# A helical minibinder against 8-oxo-dGTP diphosphatase

The target is 8-oxo-dGTP diphosphatase, an enzyme that hydrolyzes an oxidized nucleotide before it can be built into DNA.

Target sequence: MTDRIVVVGAALYDDGRLLAARRSAPEELAGRWELPGGKVEPGERGEDALVRELREELGVEAEPLARVPGEFDLGRGYVMRVWRARLLAGEPKPLEDHDELRWLGPGDLWTVDWLPGDIPAIHALTES

The site comprises a target loop, running through Gly107, Trp110, Thr111 and Asp113, and a neighboring helical stretch bearing Pro116, Ile119, Pro120, His123, Thr126 and Glu127. The binder, 64 residues long, meets this surface with its first and second helices.

Starting binder sequence: SIRALMIRTFEAVLSEYAANNAVLAHKLQRIFLKYRAKVLASDDEGEQRRLIEEMRQEQLAAVQ

Modelled complex:
């Protein structure tokens, strides 16, 4: 029996637009888009992981809001938990494993090539 | 609008067939992107609506 690895994903909003981040590495993910986020560390709350990852990856302060119900299977023992979040301070910049950021309005959510594992999460965001 | 119709059409297929299937969901979205490019290249609403139905049919075939 294998334990799951939990990652958090941020549905980060500013002025009604969702932030999408294009992966630059590793090669098999490069050029595809995801919700920013990362692994929850031992003993860390998901909301705290989200805030920490957004600082590290994007250089911003954000407030976690409602969690999207459920978990999203990313494969290989990884599951993603998603929070809606509000931008508090800073201009997002791709500081780690991303090479482009894009603010997507409601009519543009499907215009980027999402990683397969993120698509169910994006769909869940459109339902509420 | 044509854009709203296209999005609603795609989201309905996702909801019905791919809620818990990331591989299928991705395939359906790739089809959406292909047809979005075709719809954007057209200025004729009749053609745009035909392209959206073609998209839907290709997506349903991929559910197979």
């Amino acid at each position: 029996m294998t334990d799951r690895i939990v990652v958090v994903g941020a549905a980060l909003y500013d002025d009604g637009r969702l932030l999408a981040a294009r992966r630059s590495a590793p090669e098999e993910l490069a050029g595809r888009w995801e919700l920013p986020g990362g692994k929850v560390e031992p003993g860390e709350r998901g909301e705290d992981a989200l805030v920490r990852e957004l600082r590290e990856e994007l250089g911003v302060e954000a407030e976690p809001l409602a969690r999207v119900p459920g978990e999203f299977d990313l494969g290989r023992g990884y599951v993603m938990r998603v929070w809606r979040a509000r931008l508090l301070a800073g201009e997002p910049k791709p500081l780690e494993d991303h090479d482009e950021l894009r603010w997507l309005g409601p009519g543009d959510l499907w215009t980027v090539d999402w990683l397969p594992g993120d698509i169910p999460a994006i769909h869940a965001l459109t339902e509420s | 609008s044509i854009r709203a119709l296209m999005i609603r059409t795609f989201e309905a297929v996702l909801s019905e067939y791919a809620a818990n299937n990331a591989v299928l969901a991705h395939k359906l979205q790739r089809i959406f992107l292909k047809y979005r490019a075709k719809v954007l290249a057209s200025d004729d609403e009749g053609e745009q609506r035909r392209l959206i139905e073609e998209m839907r049919q290709e997506q349903l075939a991929a559910v197979q």

All structures and binding effects here are computed rather than measured, and may be mistaken. Each variant is built on and compared with the parent, the best design up to that point.

## 1. L14H/F32A

L14H/F32A is predicted to weaken binding sharply, and the parent is kept. In the parent, binder Leu14 lies against target Trp110 and His123, while binder Phe32 meets Trp110 from the second helix. The variant has no reliable bound model. Histidine is more polar than leucine and alanine lacks the aromatic ring, so both plausibly strip nonpolar cover from the tryptophan, though their effects cannot be separated.

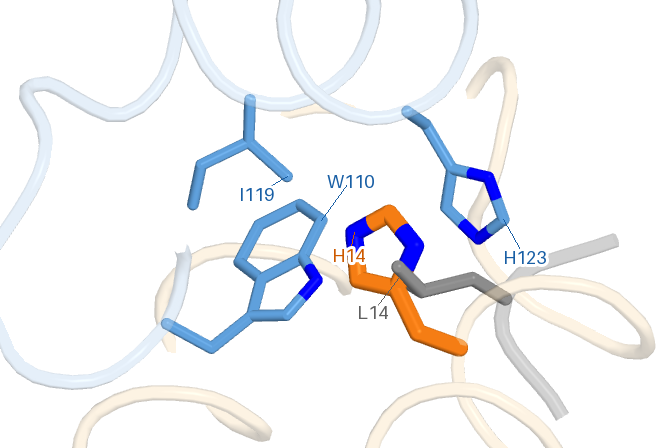
The binder's L14H substitution, with the old side chain in gray, the new one in orange, and target Trp110, Ile119 and His123 in blue. These views use one predicted model apiece and draw its polar contacts as dashes; the discussion ignores those that don't recur across predictions.

## 2. F10Y/A25T

With F10Y/A25T, predicted affinity falls steeply, and neither substitution is retained. Binder Phe10 originally rests on target Trp110, and binder Ala25 on target Ile119. Each replacement adds bulk and a hydroxyl group to a nonpolar contact. Either could be hard to accommodate, but the variant cannot be placed on the target with enough confidence to say which.

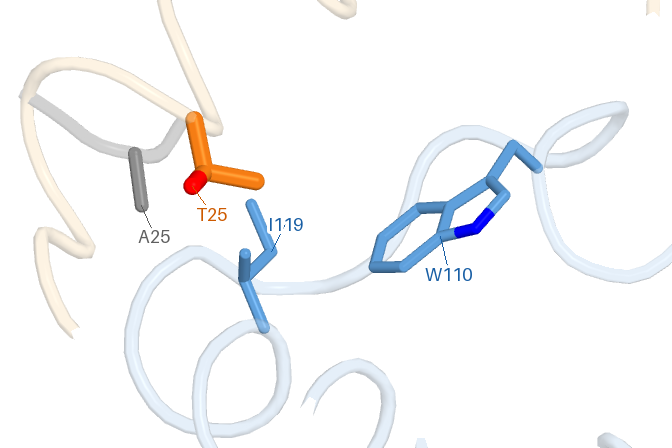
A25T on the binder, shown with target Trp110 and Ile119.

## 3. S15P/R36N

In the modelled complex, S15P/R36N is a strongly affinity-reducing change, so the parent stands. Binder Ser15 only grazes target His123 and Glu127, and binder Arg36 leans on target Thr111. No dependable binding geometry emerges for the variant. Proline lacks a backbone amide hydrogen and may distort the first helix, while asparagine may be too short to reach the threonine.

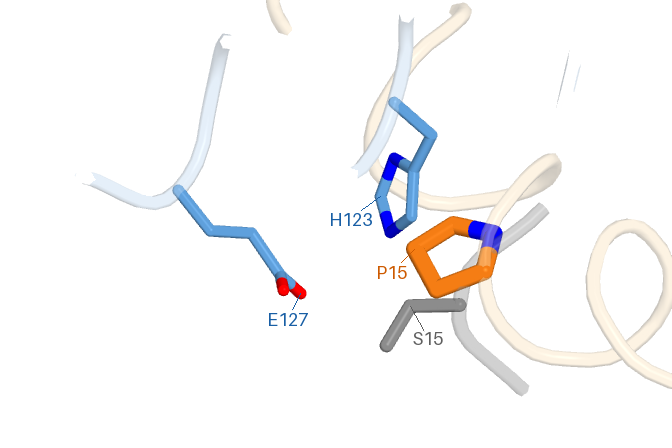
S15P on the binder, beside target His123 and Glu127.

## 4. L14K

Judged against the parent, L14K confers greatly diminished predicted binding and is discarded. This substitution alone leaves the binder without a well-defined position on the target. Lysine would bring a charge to the place where leucine covers target Trp110 and His123, probably at a high cost in lost hydration. With the earlier histidine variant, it suggests that binder position 14 needs a hydrophobic side chain.

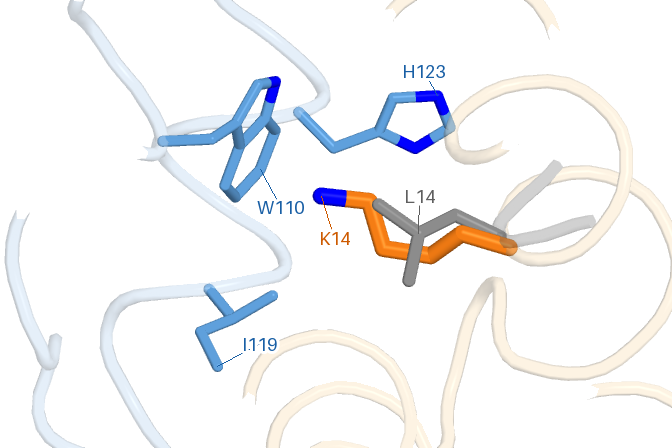
The L14K variant laid onto the parent's pose, with target Trp110, Ile119 and His123.

## 5. E11I

E11I is expected to weaken binding and is not adopted. Binder Glu11, in the first helix, hydrogen-bonds to target Trp110 and touches Thr126. Isoleucine makes nonpolar contact with Trp110 and His123 but cannot form that bond.

Other contacts shift too. Binder Gln29 gives up its bonds to the target backbone at Trp110 and Val112 for one to Asp113, and binder Ser15 gains a bond to target His123. The new interactions apparently do not repay the loss of polar anchoring around the tryptophan.

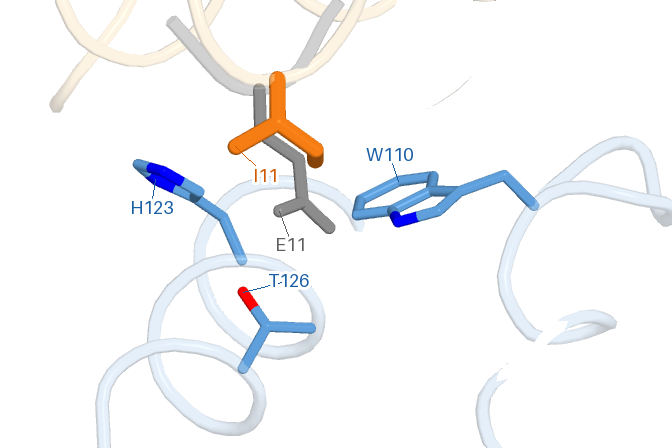
E11I on the binder, near target Trp110, His123 and Thr126.

## 6. R3E

With R3E, computed affinity improves, and the variant becomes the parent. Binder Arg3, near the start of the first helix, forms a salt bridge with target Asp108 and a hydrogen bond to the backbone of Gly107. Glutamate loses both and sets a negative charge near the aspartate, so the contacts do not explain the gain. One possibility is that an acidic residue near the helix's amino terminus stabilizes the binder itself.

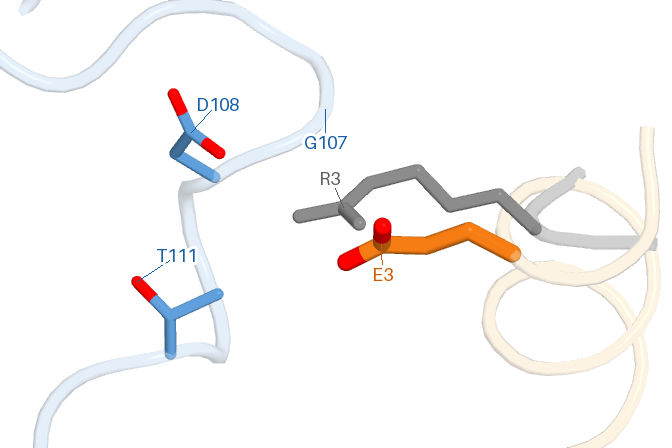
R3E on the binder, facing target Gly107, Asp108 and Thr111.

## 7. E11Q/Q29H

For the binder in complex with the target, E11Q/Q29H is predicted to be an affinity-enhancing change, and both substitutions join R3E in the new parent. Binder Gln11 preserves the glutamate's hydrogen bond to target Trp110 and its contact with Trp110 and Thr126, without the charge. Binder His29, in the second helix, still bonds to the Trp110 backbone and lies against Trp110 and Ile119, but drops the bond to the Val112 backbone.

A neutral amide may be easier to bury than a carboxylate, and a rigid ring may fit better than a flexible chain. Neither substitution is tested alone, so the credit belongs to the pair.

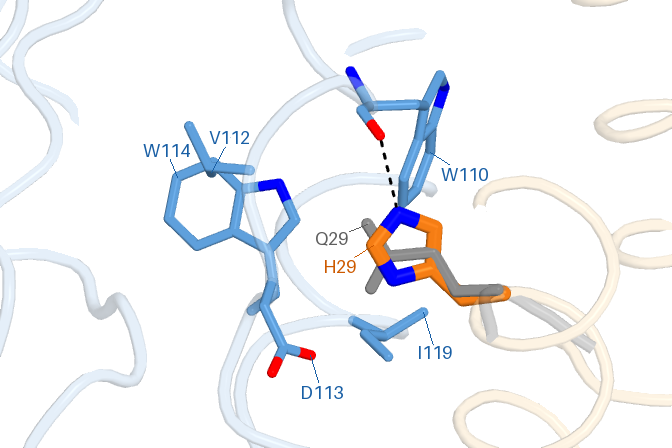
Q29H on the binder, with target Trp110, Val112, Asp113, Trp114 and Ile119.

## 8. L33T

Relative to the parent, L33T confers essentially no change in predicted binding and is not carried forward. Binder Leu33, in the second helix, touches target Thr111, whereas the shorter threonine makes no lasting contact. Elsewhere, a backbone hydrogen bond appears between binder Ser15 and target His123. The leucine contact seems to be worth little, or else its loss is offset.

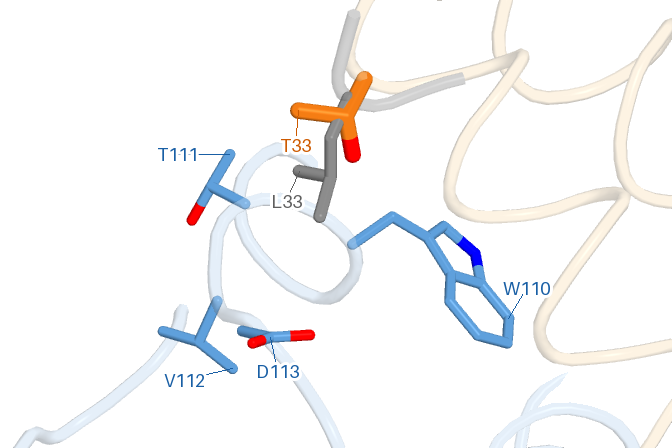
L33T on the binder, near target Trp110, Thr111, Val112 and Asp113.

## 9. A25L

A25L is predicted to weaken binding greatly and is set aside. Binder Ala25 touches only target Ile119, while leucine also reaches Pro120 and His123, and binder His29 gains contacts with target Val112 and Asp113. However, binder Gln11 loses its hold on target Trp110 and Thr126, the bond from binder Ser15 to target Glu127 breaks, and binder Arg30 approaches the like-charged target Arg32.

The larger side chain probably acts as a wedge, making local contacts while unseating the first helix. A shortage of room would also fit the earlier threonine variant.

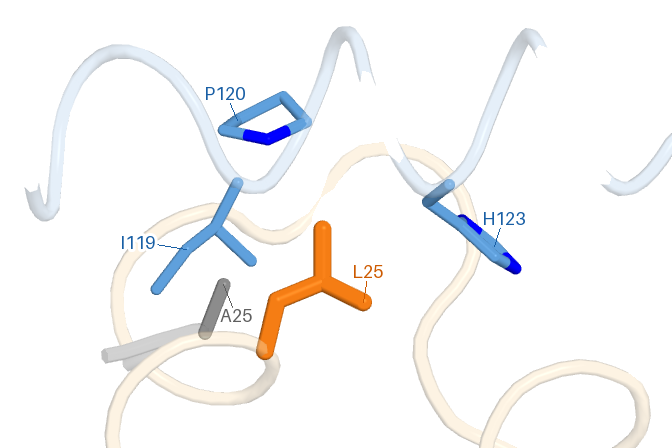
A25L on the binder, against target Ile119, Pro120 and His123.

## 10. Q11D/H26E

Predicted affinity worsens markedly with Q11D/H26E, and the parent remains. The shorter aspartate at binder position 11 bonds to target His123 and abandons Trp110 and Thr126. In the second helix, binder His26 lies across target Pro116 and Ile119; glutamate keeps the proline contact and forms a salt bridge with target Arg32, but leaves the isoleucine.

Binder Ser15 also loses its bond to target Glu127, and binder Arg30 again nears target Arg32. An exposed salt bridge is probably poor compensation for these combined losses.

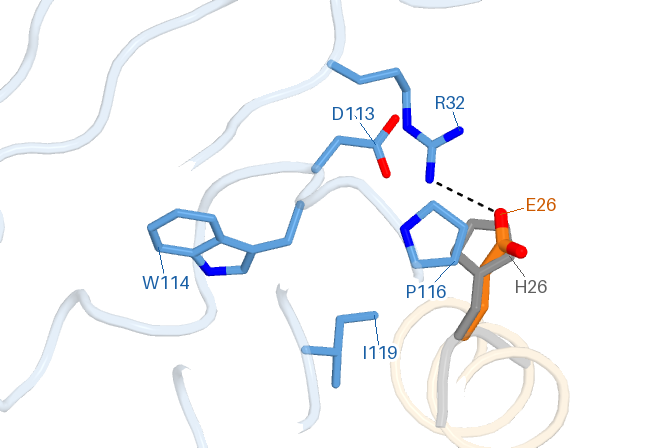
H26E on the binder, with target Arg32, Asp113, Trp114, Pro116 and Ile119.

## 11. H26I

In the computed complex, H26I is a strongly affinity-reducing change and is not retained. Isoleucine touches target Pro116 and Ile119 just as histidine does, and the losses appear elsewhere. Binder Ala25 parts from Ile119, and binder Gln11 from target Trp110 and Thr126. The flat ring may seat the binder in a way that a branched side chain cannot, a reading also consistent with the glutamate variant.

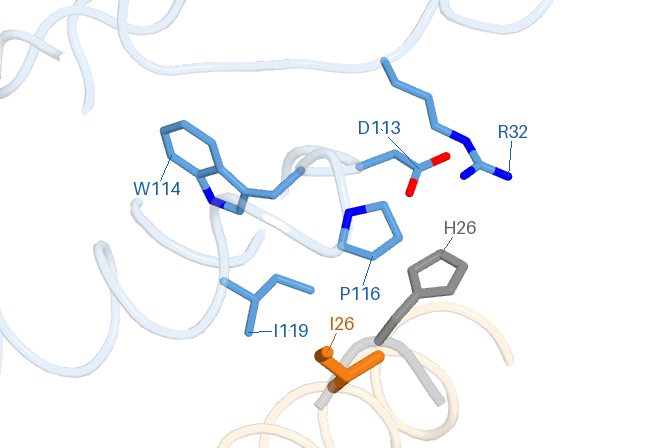
H26I on the binder, with target Arg32, Asp113, Trp114, Pro116 and Ile119.

## 12. S15D/L33S

Compared with the parent, S15D/L33S confers much poorer predicted binding and is dropped. Binder Ser15 hydrogen-bonds to target Glu127; aspartate instead bonds to and rests on His123, with its charge close to the glutamate. Serine at binder position 33 loses touch with target Thr111, and binder Ala22 shifts from target Pro120 to Pro116. Since L33T gives up the same Thr111 contact harmlessly, repulsion at position 15 is the likelier cause, although it is not isolated.

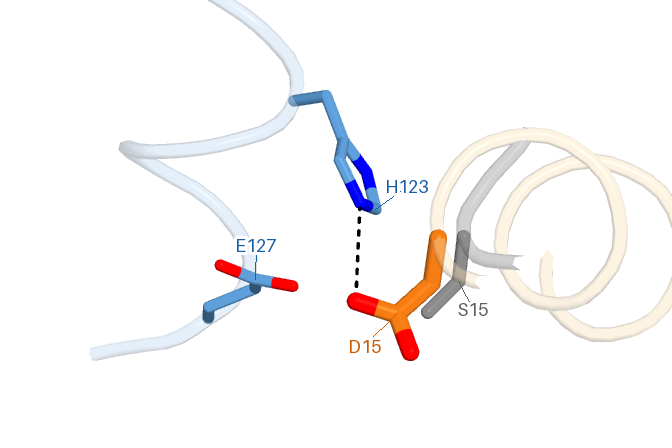
S15D on the binder, beside target His123 and Glu127.

## 13. A22I/H29I

A22I/H29I is expected to weaken binding severely, so the parent is unchanged. Binder Ala22, in the second helix, sits against target Pro120, and binder His29 combines nonpolar contact with a bond to the target backbone at Trp110. The variant yields no trustworthy bound structure. An isoleucine side chain cannot supply the histidine's bond, and branching at position 22 may crowd the proline, but either explanation is tentative.

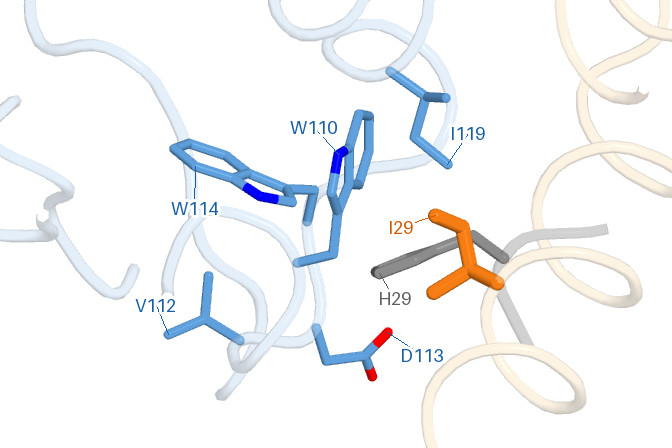
H29I on the binder, with target Trp110, Val112, Asp113, Trp114 and Ile119.

## 14. A19V

With A19V, computed affinity is roughly maintained, and the parent is kept. Binder Ala19 lies in the loop between the first two helices and only brushes target Pro120 and His123. Valine is similarly marginal, skimming His123 alone, while binder Ser15 gains a hydrogen bond to that histidine. The position appears too peripheral for a little extra nonpolar surface to matter.

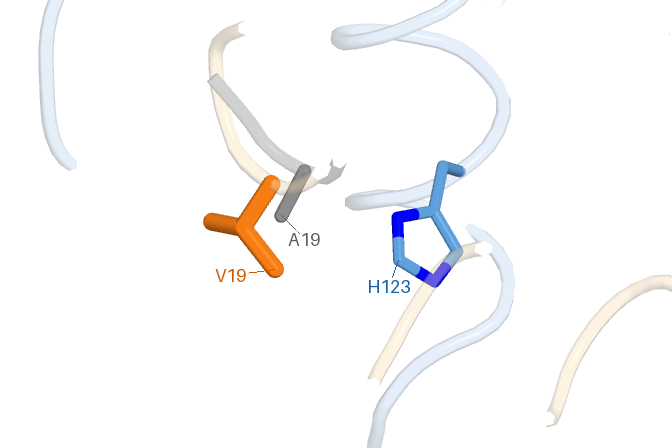
A19V on the binder, near target His123.

## 15. F10Y/L33I

For the modelled complex, F10Y/L33I is a heavily affinity-reducing change and goes no further. The binder adopts a different pose. Its position 10 moves from target Trp110 to Ile119, and its position 33 from target Thr111 to Trp110. Both variants containing Tyr10 fare badly, which hints that the hydroxyl is unwelcome beside the tryptophan, but each carries another substitution that could contribute.

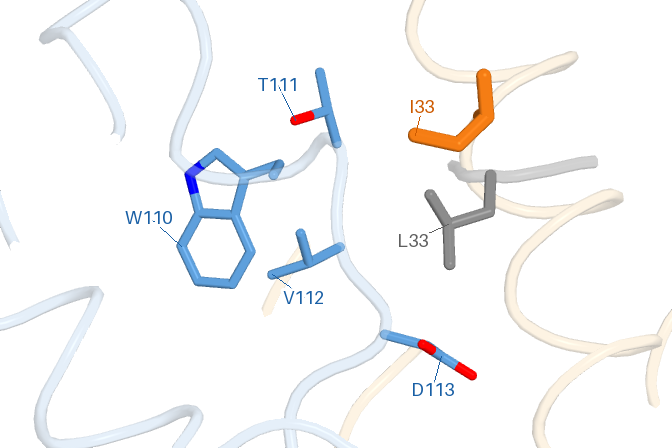
L33I on the binder, with target Trp110, Thr111, Val112 and Asp113.

## 16. A22K

Judged against the parent, A22K confers little or no change in predicted binding and is not adopted. Lysine keeps the alanine's contact with target Pro120, extends along Pro116, Gly117, Leu74 and Asp73, and forms a salt bridge with that aspartate. The cost of immobilizing a long side chain and partly dehydrating its charge may cancel these additions. Binder position 22 evidently has room for a flexible residue.

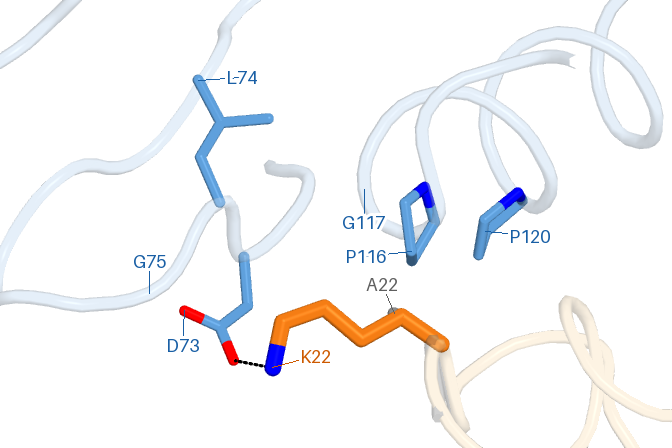
A22K on the binder, with target Asp73, Leu74, Gly75, Pro116, Gly117 and Pro120.

## 17. R36S

R36S is predicted to weaken binding, and the parent stands. Binder Arg36, in the second helix, lies against target Thr111, while serine makes no persistent contact with the target. The arginine's value probably lies in its reach, since its long chain can cover a surface that serine, and perhaps the earlier asparagine, cannot.

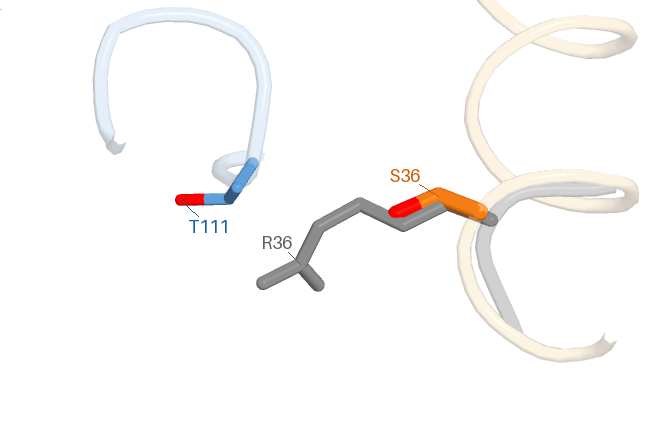
R36S on the binder, opposite target Thr111.

## The resulting design

The best design overall is variant 7, which carries R3E/E11Q/Q29H. Its predicted binding is far better than that of the starting design, and its interface is modelled with confidence.

Final binder sequence: SIEALMIRTFQAVLSEYAANNAVLAHKLHRIFLKYRAKVLASDDEGEQRRLIEEMRQEQLAAVQ

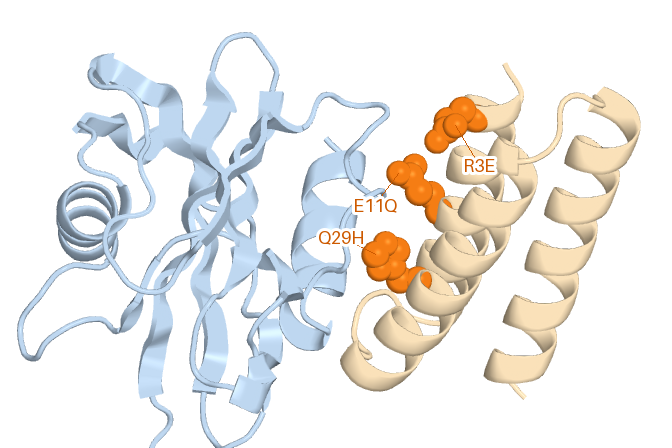
The whole final complex, with the target in pale blue, the binder in pale orange, and side chains that differ from the start as orange spheres.

## What the target asks of a binder

The predictions favor an interface centered on target Trp110. Binder Phe10, Leu14 and Phe32 give it nonpolar cover, with the clearest evidence for a hydrophobic residue at position 14. Binder Gln11 and His29, favored as a pair, add hydrogen bonds while also lying against it.

Over target Pro116 and Ile119, shape appears decisive, with a small alanine preferred at binder position 25 and histidine at 26. At the margins, the models favor serine at binder position 15 near target Glu127, a long arginine at 36 against target Thr111, and, for reasons the contacts leave open, glutamate at 3. Binder positions 19, 22 and 33 accept valine, lysine and threonine respectively, without predicted gain.

The predictions disfavor charge at binder position 14, bulk at 25, isoleucine at 11 or 26, and a short side chain at 36. Less certainly, they disfavor tyrosine at 10, aspartate at 11, proline or aspartate at 15, and isoleucine at 29. Extra contacts and salt bridges bring no dependable benefit here, and the models favor keeping both helices seated around the target's tryptophan.